User: The target is the bacterial ribonuclease VapC: MTRYLCDTNCLIASVCDWHEHHARTHAEVQRRNRAGQQLVLATHSLAEIYAVLTRLPPPRRMRGQDALTLIEGNWSDTPATHLTARETWDALRSAQLRNVRGGQMYDALIATAALKARSSAILTWNHRNFEPFAGDIRIESPP
The starting nanobody is: DVQLVESGGGLVQPGGSLRLSCAASESIFSFNDMAWYRQGPGEQRELVAVIFSRGKIKYADSVKGRFTISRDNAKNMVYLLMSNLRPEDTAVYYCNRLAQEPWGQGTQVTVSS

Here is the predicted structure of the unmutated complex.
Amino acid sequence: MTRYLCDTNCLIASVCDWHEHHARTHAEVQRRNRAGQQLVLATHSLAEIYAVLTRLPPPRRMRGQDALTLIEGNWSDTPATHLTARETWDALRSAQLRNVRGGQMYDALIATAALKARSSAILTWNHRNFEPFAGDIRIESPP
Amino acid sequence: DVQLVESGGGLVQPGGSLRLSCAASESIFSFNDMAWYRQGPGEQRELVAVIFSRGKIKYADSVKGRFTISRDNAKNMVYLLMSNLRPEDTAVYYCNRLAQEPWGQGTQVTVSS
């Protein structure tokens, strides 16, 4: 089964119709599902989605219960790749050697999760953010 | 943009049933999570039921076993079948895309002898 990992922004876009890329992202995830591809996610993306949704400006800000309901309903049965403490330390050391800075560290962790999950691709709207980290994993964007 | 219109509310006796309807001006249900919320007098809006775009359903504990959410994509409709109604179910009921503005006018459900 072909596996692909969505980054946090793509996960949000796929379920939030206020997102400028919602329709295209939702359609692409549906297309991949119909093609028998398995969506996987990094476990920390679940926490990031909750943080984003509960801190949006009004009127889009979600109550915690609504954010959790959305996350559970969409991804509680989706394979999630957890990085162990050792794997996280290894990712930090690799990031330091590559001069990773600021928010790029979270992209590096997403790519690390994708490699651990043996994903064929990362689906993202920020294609260039992942190119340095992906190895043999394809970096793809919804059409 | 998309308009969501709730209907089907009314006055009903305890133990009775009602079916609420939510009509959309456009075909949006196949790619949106749809929810029913309710707001009682002086209360905050609370989630009652959700039907996710992929078909999974979730209910608030207070209505499990009594309410059923469903949808009919061909008719652009979402429904809430309410059974064994109780006075505490009295509220204005809203249909909404999960966690998204704007809210409609809602439909009043009153459960009283």
């Amino acid at each position: 089964m072909t596996r692909y990992l969505c980054d946090t922004n793509c996960l949000i876009a796929s379920v939030c119709d206020w997102h400028e890329h919602h329709a295209r992202t939702h359609a692409e995830v549906q297309r991949r599902n119909r093609a028998g591809q398995q969506l996987v996610l990094a476990t920390h993306s679940l926490a990031e989605i909750y943080a984003v949704l509960t801190r949006l400006p009004p009127p889009r800000r979600m109550r915690g219960q609504d954010a959790l309901t959305l996350i559970e309903g969409n991804w509680s049965d989706t394979p999630a790749t957890h990085l162990t403490a050792r794997e996280t330390w290894d990712a930090l050391r690799s990031a330091q050697l590559r001069n990773v800075r600021g928010g790029q560290m979270y992209d590096a962790l997403i790519a690390t999760a994708a490699l651990k999950a043996r994903s064929s691709a990362i689906l993202t709207w920020n294609h260039r953010n992942f190119e340095p980290f992906a190895g043999d994993i394809r970096i793809e964007s919804p059409p | 943009d998309v308009q969501l219109v709730e209907s089907g509310g009314g006055l009903v006796q305890p133990g009775g049933s009602l079916r609420l309807s939510c009509a959309a001006s456009e075909s949006i249900f196949s790619f949106n999570d749809m929810a029913w919320y309710r707001q009682g007098p002086g209360e905050q809006r609370e989630l009652v039921a959700v039907i996710f775009s992929r078909g999974k359903i979730k209910y608030a504990d207070s209505v499990k076993g009594r309410f059923t959410i469903s949808r009919d994509n061909a008719k652009n409709m979402v429904y809430l079948l309410m059974s064994n109604l109780r006075p505490e179910d009295t509220a204005v009921y809203y249909c909404n895309r999960l966690a998204q503005e704007p809210w409609g006018q809602g439909t009043q459900v009153t459960v009283s002898s």
Where do they meet?

Reply: Numbering each chain sequentially, the binder's CDR1 lies near target His22 and His26, CDR2 covers the stretch from Thr69 to Ser76, and CDR3 reaches Asp17, Asp66 and Leu70. All structures and outcomes here are model predictions, untested by experiment. Each variant is compared with the incumbent, the best design so far.

User: What about binder Ser30 to Asp, Lys58 to Arg and Ala99 to Val? These residues graze target His26, salt-bridge Glu72 and touch Asp66, respectively.

Reply: The combination is predicted to be strongly deleterious. No reliable pose emerges, so contacts cannot explain why.

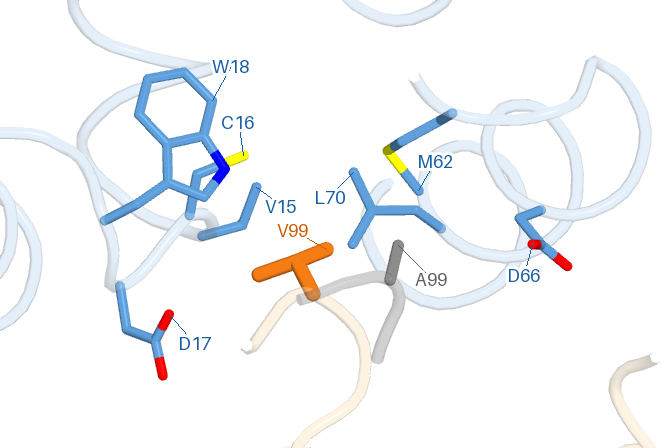
Ala99 to Val near target Asp66 and Leu70, with the old side chain gray, the new one orange and target residues blue. Throughout, dashed lines are the polar contacts of just the one model drawn; the text follows the consensus of the predictions, so the two can differ.

User: And Asp33 to Asn, Lys56 to Thr and Gln100 to Leu? They hydrogen-bond to target Asn74, Ser76 and the Asp17 backbone, respectively.

Reply: The prediction is strongly deleterious, with the binder's placement uncertain. Leucine's side chain cannot hydrogen-bond, which may contribute.

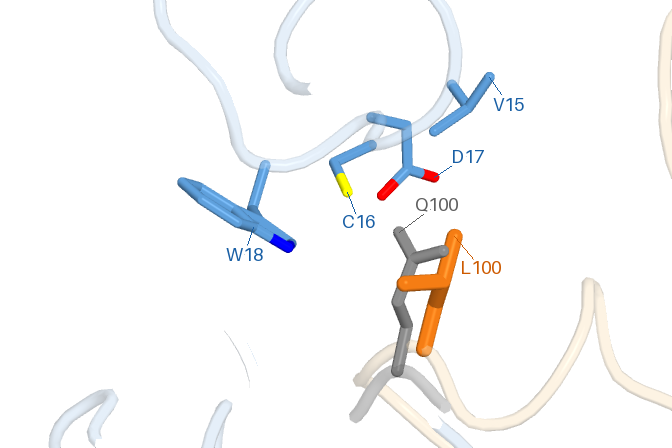
Gln100 to Leu beside target Asp17 and Trp18.

User: Ser53 to Arg, Lys58 to Arg and Leu98 to Gly? Ser53 skims target His26, Lys58 pairs with Glu72, and Leu98 rests on Leu70.

Reply: This is predicted to be highly deleterious and gives no trustworthy pose. Glycine may leave a hydrophobic gap over target Leu70.

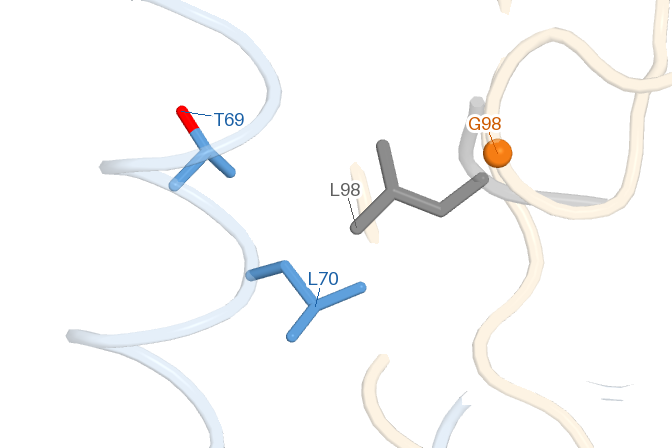
Leu98 to Gly near target Thr69 and Leu70, overlaid on the incumbent's pose.

User: Asn32 to Asp, Asp33 to Lys and Ser53 to Ile? Asn32 brushes target Asp17 and His22, Asp33 bonds to Asn74, and Ser53 grazes His26.

Reply: These are predicted to be beneficial, and all carry into the new incumbent. Asp32 meets target Val15, while Ile53 has no steady partner. Lys33 hydrogen-bonds to the Val15 backbone, salt-bridges Asp17 and lies against Leu70. Replacing a negative charge with a positive one near Asp17 plausibly helps, though no mutation is isolated.

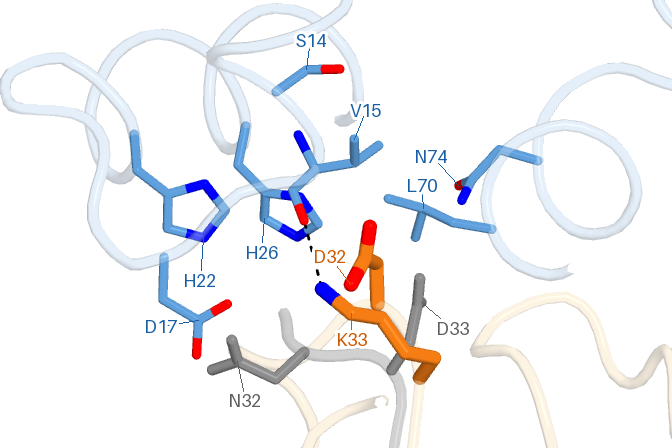
Asn32 to Asp and Asp33 to Lys near target Val15, Asp17 and Leu70.

User: Phe29 to Leu, Val50 to Tyr and Arg54 to His? Phe29 grazes target His26, Val50 grazes Thr69, and Arg54 now has no steady contact.

Reply: A strongly deleterious effect is predicted. Tyr50 reaches target Gly73, but binder Tyr37 loses Asp66 and Asp32 trades Val15 for His26. The bulky tyrosine may shift the binder.

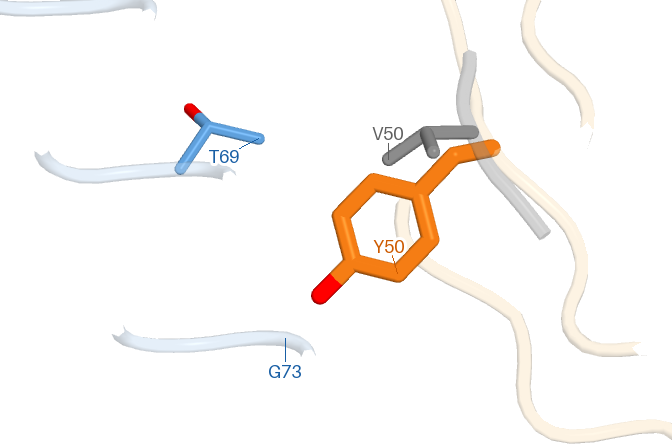
Val50 to Tyr beside target Thr69 and Gly73.

User: Asp32 to Ser, Lys58 to Arg and Leu98 to Glu? Asp32 touches target Val15, Lys58 bonds to Thr69 and Glu72, and Leu98 covers Thr69 and Leu70.

Reply: The set is predicted to be severely deleterious, leaving the pose unresolved. Glutamate probably suits that greasy patch poorly.

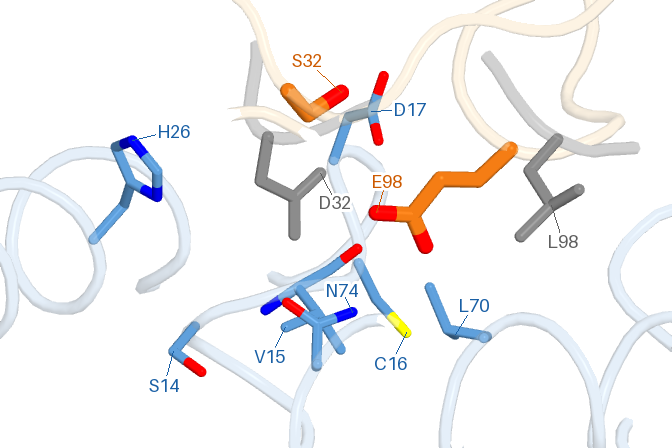
Asp32 to Ser and Leu98 to Glu near target Val15 and Leu70, overlaid on the incumbent's pose.

User: Ser30 to Pro, Asp32 to Arg and Lys33 to Arg? Ser30 skims target His26, Asp32 touches Val15, and Lys33 engages Val15, Asp17 and Leu70.

Reply: This is predicted to be deleterious. Arg32 bonds to target Asp17 and His22, while Arg33 keeps Val15 and Leu70 but lacks the salt bridge. Pro30 has no steady contact, and binder Lys58 loses Thr69. The new bonds seemingly fail to offset the losses.

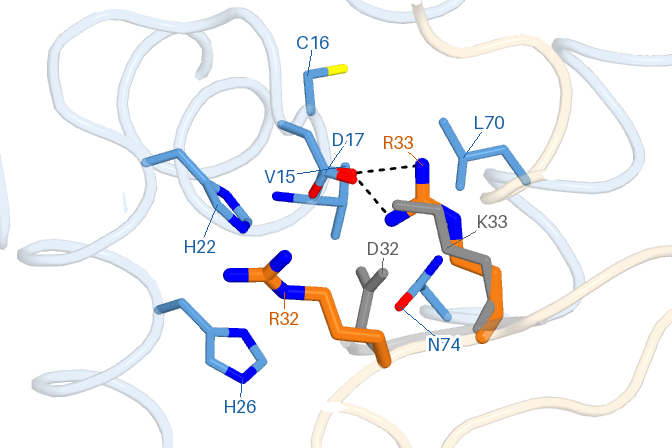
Asp32 to Arg and Lys33 to Arg near target Val15, Asp17 and His22.

User: Phe52 to Tyr, Arg97 to Lys and Ala99 to Val? Phe52 covers target Thr69, Leu70, Gly73 and Asn74, Arg97 salt-bridges Asp17, and Ala99 touches Asp66.

Reply: Though chemically modest, these are predicted to be strongly deleterious. Without a dependable pose, the cause is unclear.

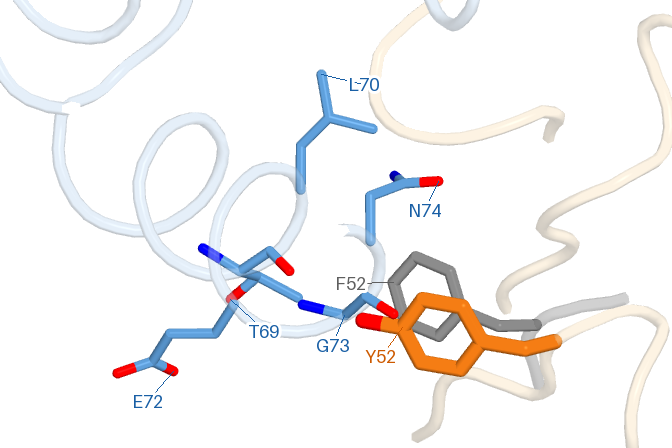
Phe52 to Tyr near target Gly73 and Asn74, overlaid on the incumbent's pose.

User: Lys33 to Arg, Leu98 to Gly and Glu101 to Asp? Lys33 engages target Val15, Asp17 and Leu70, Leu98 covers Thr69 and Leu70, and Glu101 touches Pro59.

Reply: The predicted effect is highly deleterious, with no settled placement. Losing leucine's bulk is again a suspect.

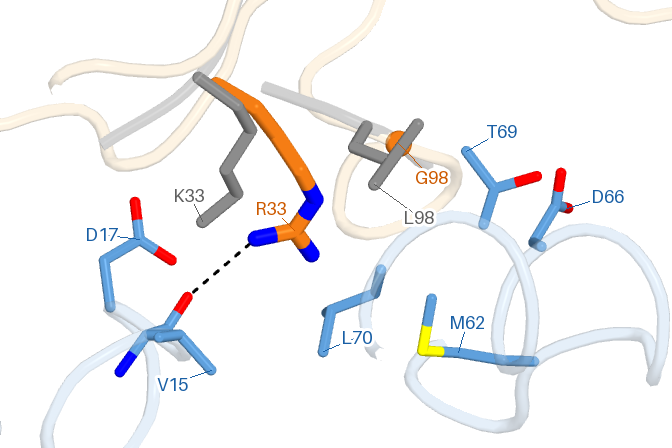
Lys33 to Arg and Leu98 to Gly near target Asp17 and Leu70.

User: Asp32 to Asn, Phe52 to Ala and Gln100 to Ser? They contact target Val15, the helix around Gly73 and the Asp17 backbone, respectively.

Reply: Together they are predicted to be strongly deleterious, and the pose is uncertain. Alanine probably cannot cover the helix as the ring does.

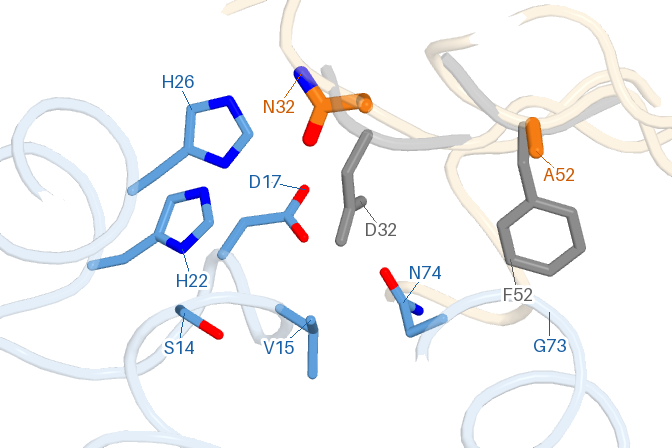
Phe52 to Ala and Asp32 to Asn near target Gly73 and Val15, overlaid on the incumbent's pose.

User: Arg54 to Ser, Leu98 to Ile and Gln100 to Arg? Arg54 lacks a steady partner, Leu98 covers target Thr69 and Leu70, and Gln100 bonds to the Asp17 backbone.

Reply: This variant is predicted to be severely deleterious. Ser54 stays unengaged and Arg100 salt-bridges target Asp17, but Ile98 shifts to Asp66 and binder Lys58 loses Thr69. Leucine's shape may matter as well as its hydrophobicity.

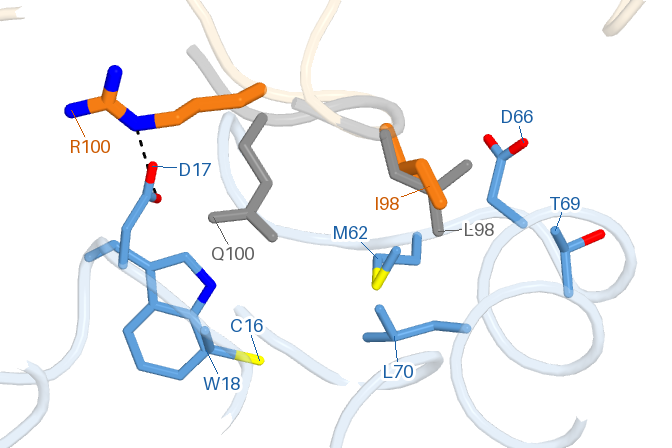
Leu98 to Ile and Gln100 to Arg near target Asp66 and Asp17.

User: Phe52 to Tyr, Lys58 to Trp and Arg97 to Ser? Phe52 lies around target Gly73, Lys58 bonds to Thr69 and Glu72, and Arg97 pairs with Asp17.

Reply: The prediction is strongly deleterious, with no credible pose. Removing positive charges that face target acids may contribute.

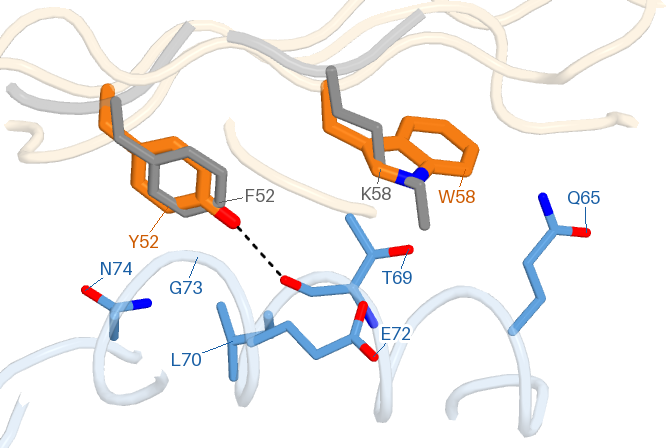
Phe52 to Tyr and Lys58 to Trp near target Thr69, Glu72 and Gly73.

User: Phe29 to Trp, Ser30 to Phe and Ala99 to Phe? The first two graze target His26, and Ala99 touches Asp66.

Reply: These are predicted to be beneficial, and the incumbent takes them all. Trp29 still only skims target His26, Phe30's backbone hydrogen-bonds to His22, and Phe99 lies against Arg63 and Asp66. Binder Phe31 gains Asp17 and Leu98 gains Met62, while Gln100 loses its hydrogen bond. Broader packing may explain the gain, though the mutations are not separated.

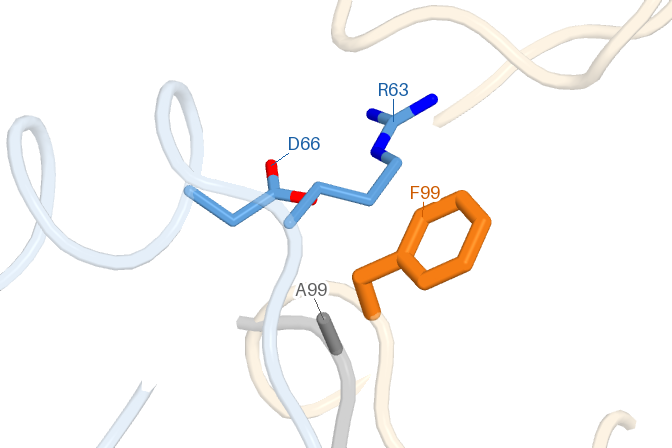
Ala99 to Phe beside target Arg63 and Asp66.

User: Asp32 to Lys, Lys56 to Arg and Lys58 to Arg? Asp32 now contacts target Val15 and Asn74, Lys56 meets Gly73, Ser76 and Asp77, and Lys58 bonds to Thr69.

Reply: They are predicted to be highly deleterious, without a reliable pose. Reversing the charge beside binder Lys33 could be unfavorable.

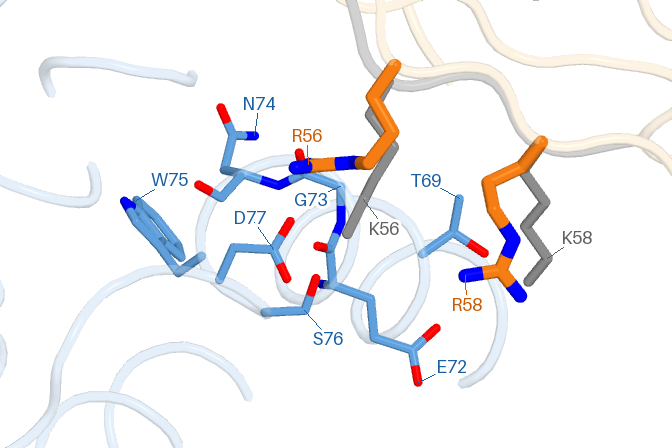
Lys56 to Arg and Lys58 to Arg near target Asp77 and Thr69, overlaid on the incumbent's pose.

User: Asp32 to Lys, Lys58 to Arg and Phe99 to Val? Asp32 meets target Val15 and Asn74, Lys58 meets Thr69, and Phe99 covers Arg63 and Asp66.

Reply: A strongly deleterious result is predicted, with placement unresolved. Valine's branching near the backbone may fit poorly where alanine and phenylalanine are accommodated.

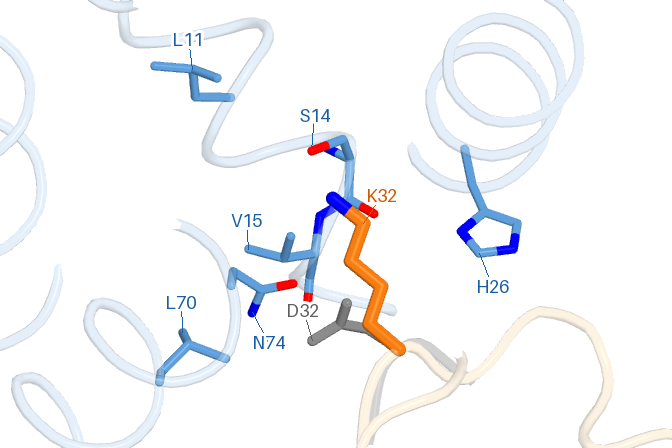
Asp32 to Lys near target Val15 and Asn74, overlaid on the incumbent's pose.

User: Asp32 to Lys, Lys33 to Phe and Lys58 to Arg? Asp32 contacts target Val15 and Asn74, Lys33 contacts Val15 and Leu70, and Lys58 contacts Thr69.

Reply: This is predicted to be severely deleterious and yields no dependable pose. Phenylalanine cannot supply lysine's hydrogen bond to the target backbone, a possible cost.

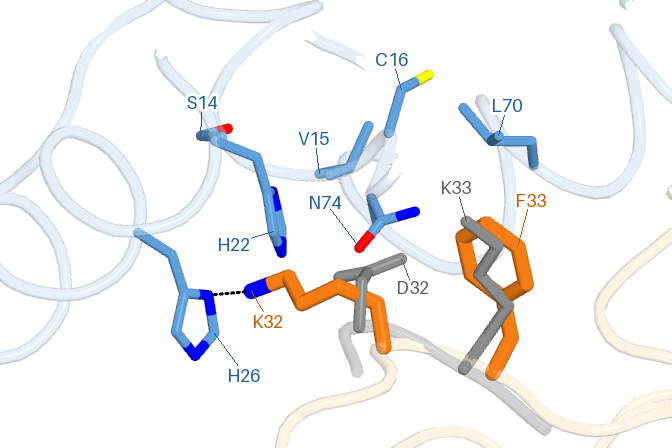
Asp32 to Lys and Lys33 to Phe near target Val15, Leu70 and Asn74.

User: Lys33 to Phe, Lys58 to Arg and Phe99 to Val? Lys33 meets target Val15 and Leu70, Lys58 meets Thr69, and Phe99 covers Arg63 and Asp66.

Reply: The prediction is strongly deleterious, with the pose again uncertain. Every variant carrying Arg58 fares badly, but it never appears alone.

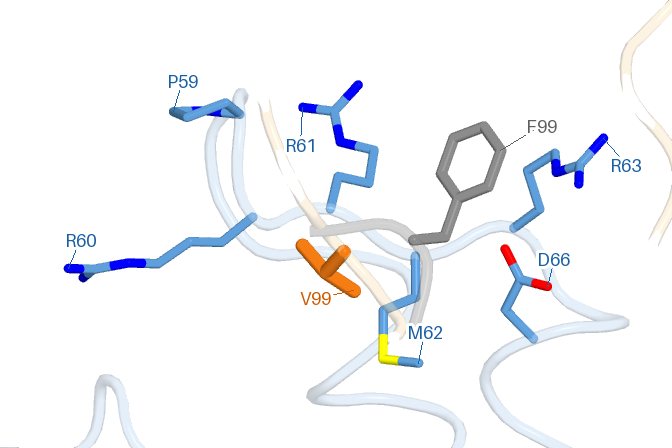
Phe99 to Val beside target Arg63 and Asp66.

User: Which design is best overall?

Reply: The incumbent with Trp29, Phe30, Asp32, Lys33, Ile53 and Phe99: DVQLVESGGGLVQPGGSLRLSCAASESIWFFDKMAWYRQGPGEQRELVAVIFIRGKIKYADSVKGRFTISRDNAKNMVYLLMSNLRPEDTAVYYCNRLFQEPWGQGTQVTVSS
It is predicted to be far better than the start, with moderate confidence in its interface.

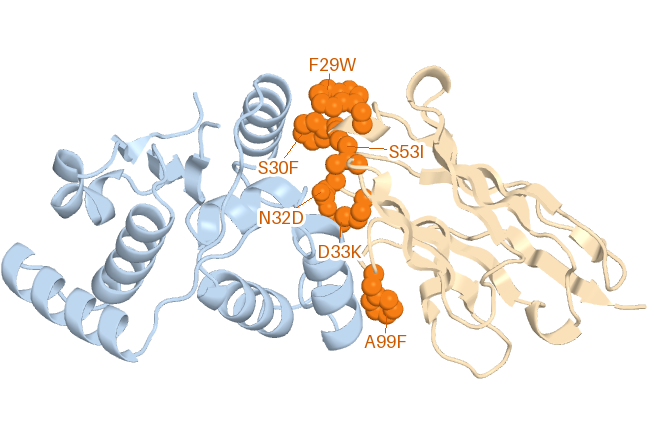
The final complex, with the target pale blue, the binder pale orange and the changed side chains as orange spheres.

User: What does this target want from a binder?

Reply: The predictions favor hydrophobic cover for the target's Asp66 to Asn74 stretch, from binder Phe52, Leu98 and Phe99. Around it they favor polar partners: Arg97 for target Asp17, Lys33 for the Val15 backbone, Asp32 for Asn74, Lys56 for Ser76 and Asp77, and Lys58 for Thr69. Framework Tyr37 and Arg45 add hydrogen bonds to target Asp66 and Arg63.

They disfavor replacing binder Phe52, Arg97 or Leu98, and introducing Tyr50, Arg58, Val99, Phe33 or a positive charge at 32. Because mutations always come in groups, each single-position preference remains an inference.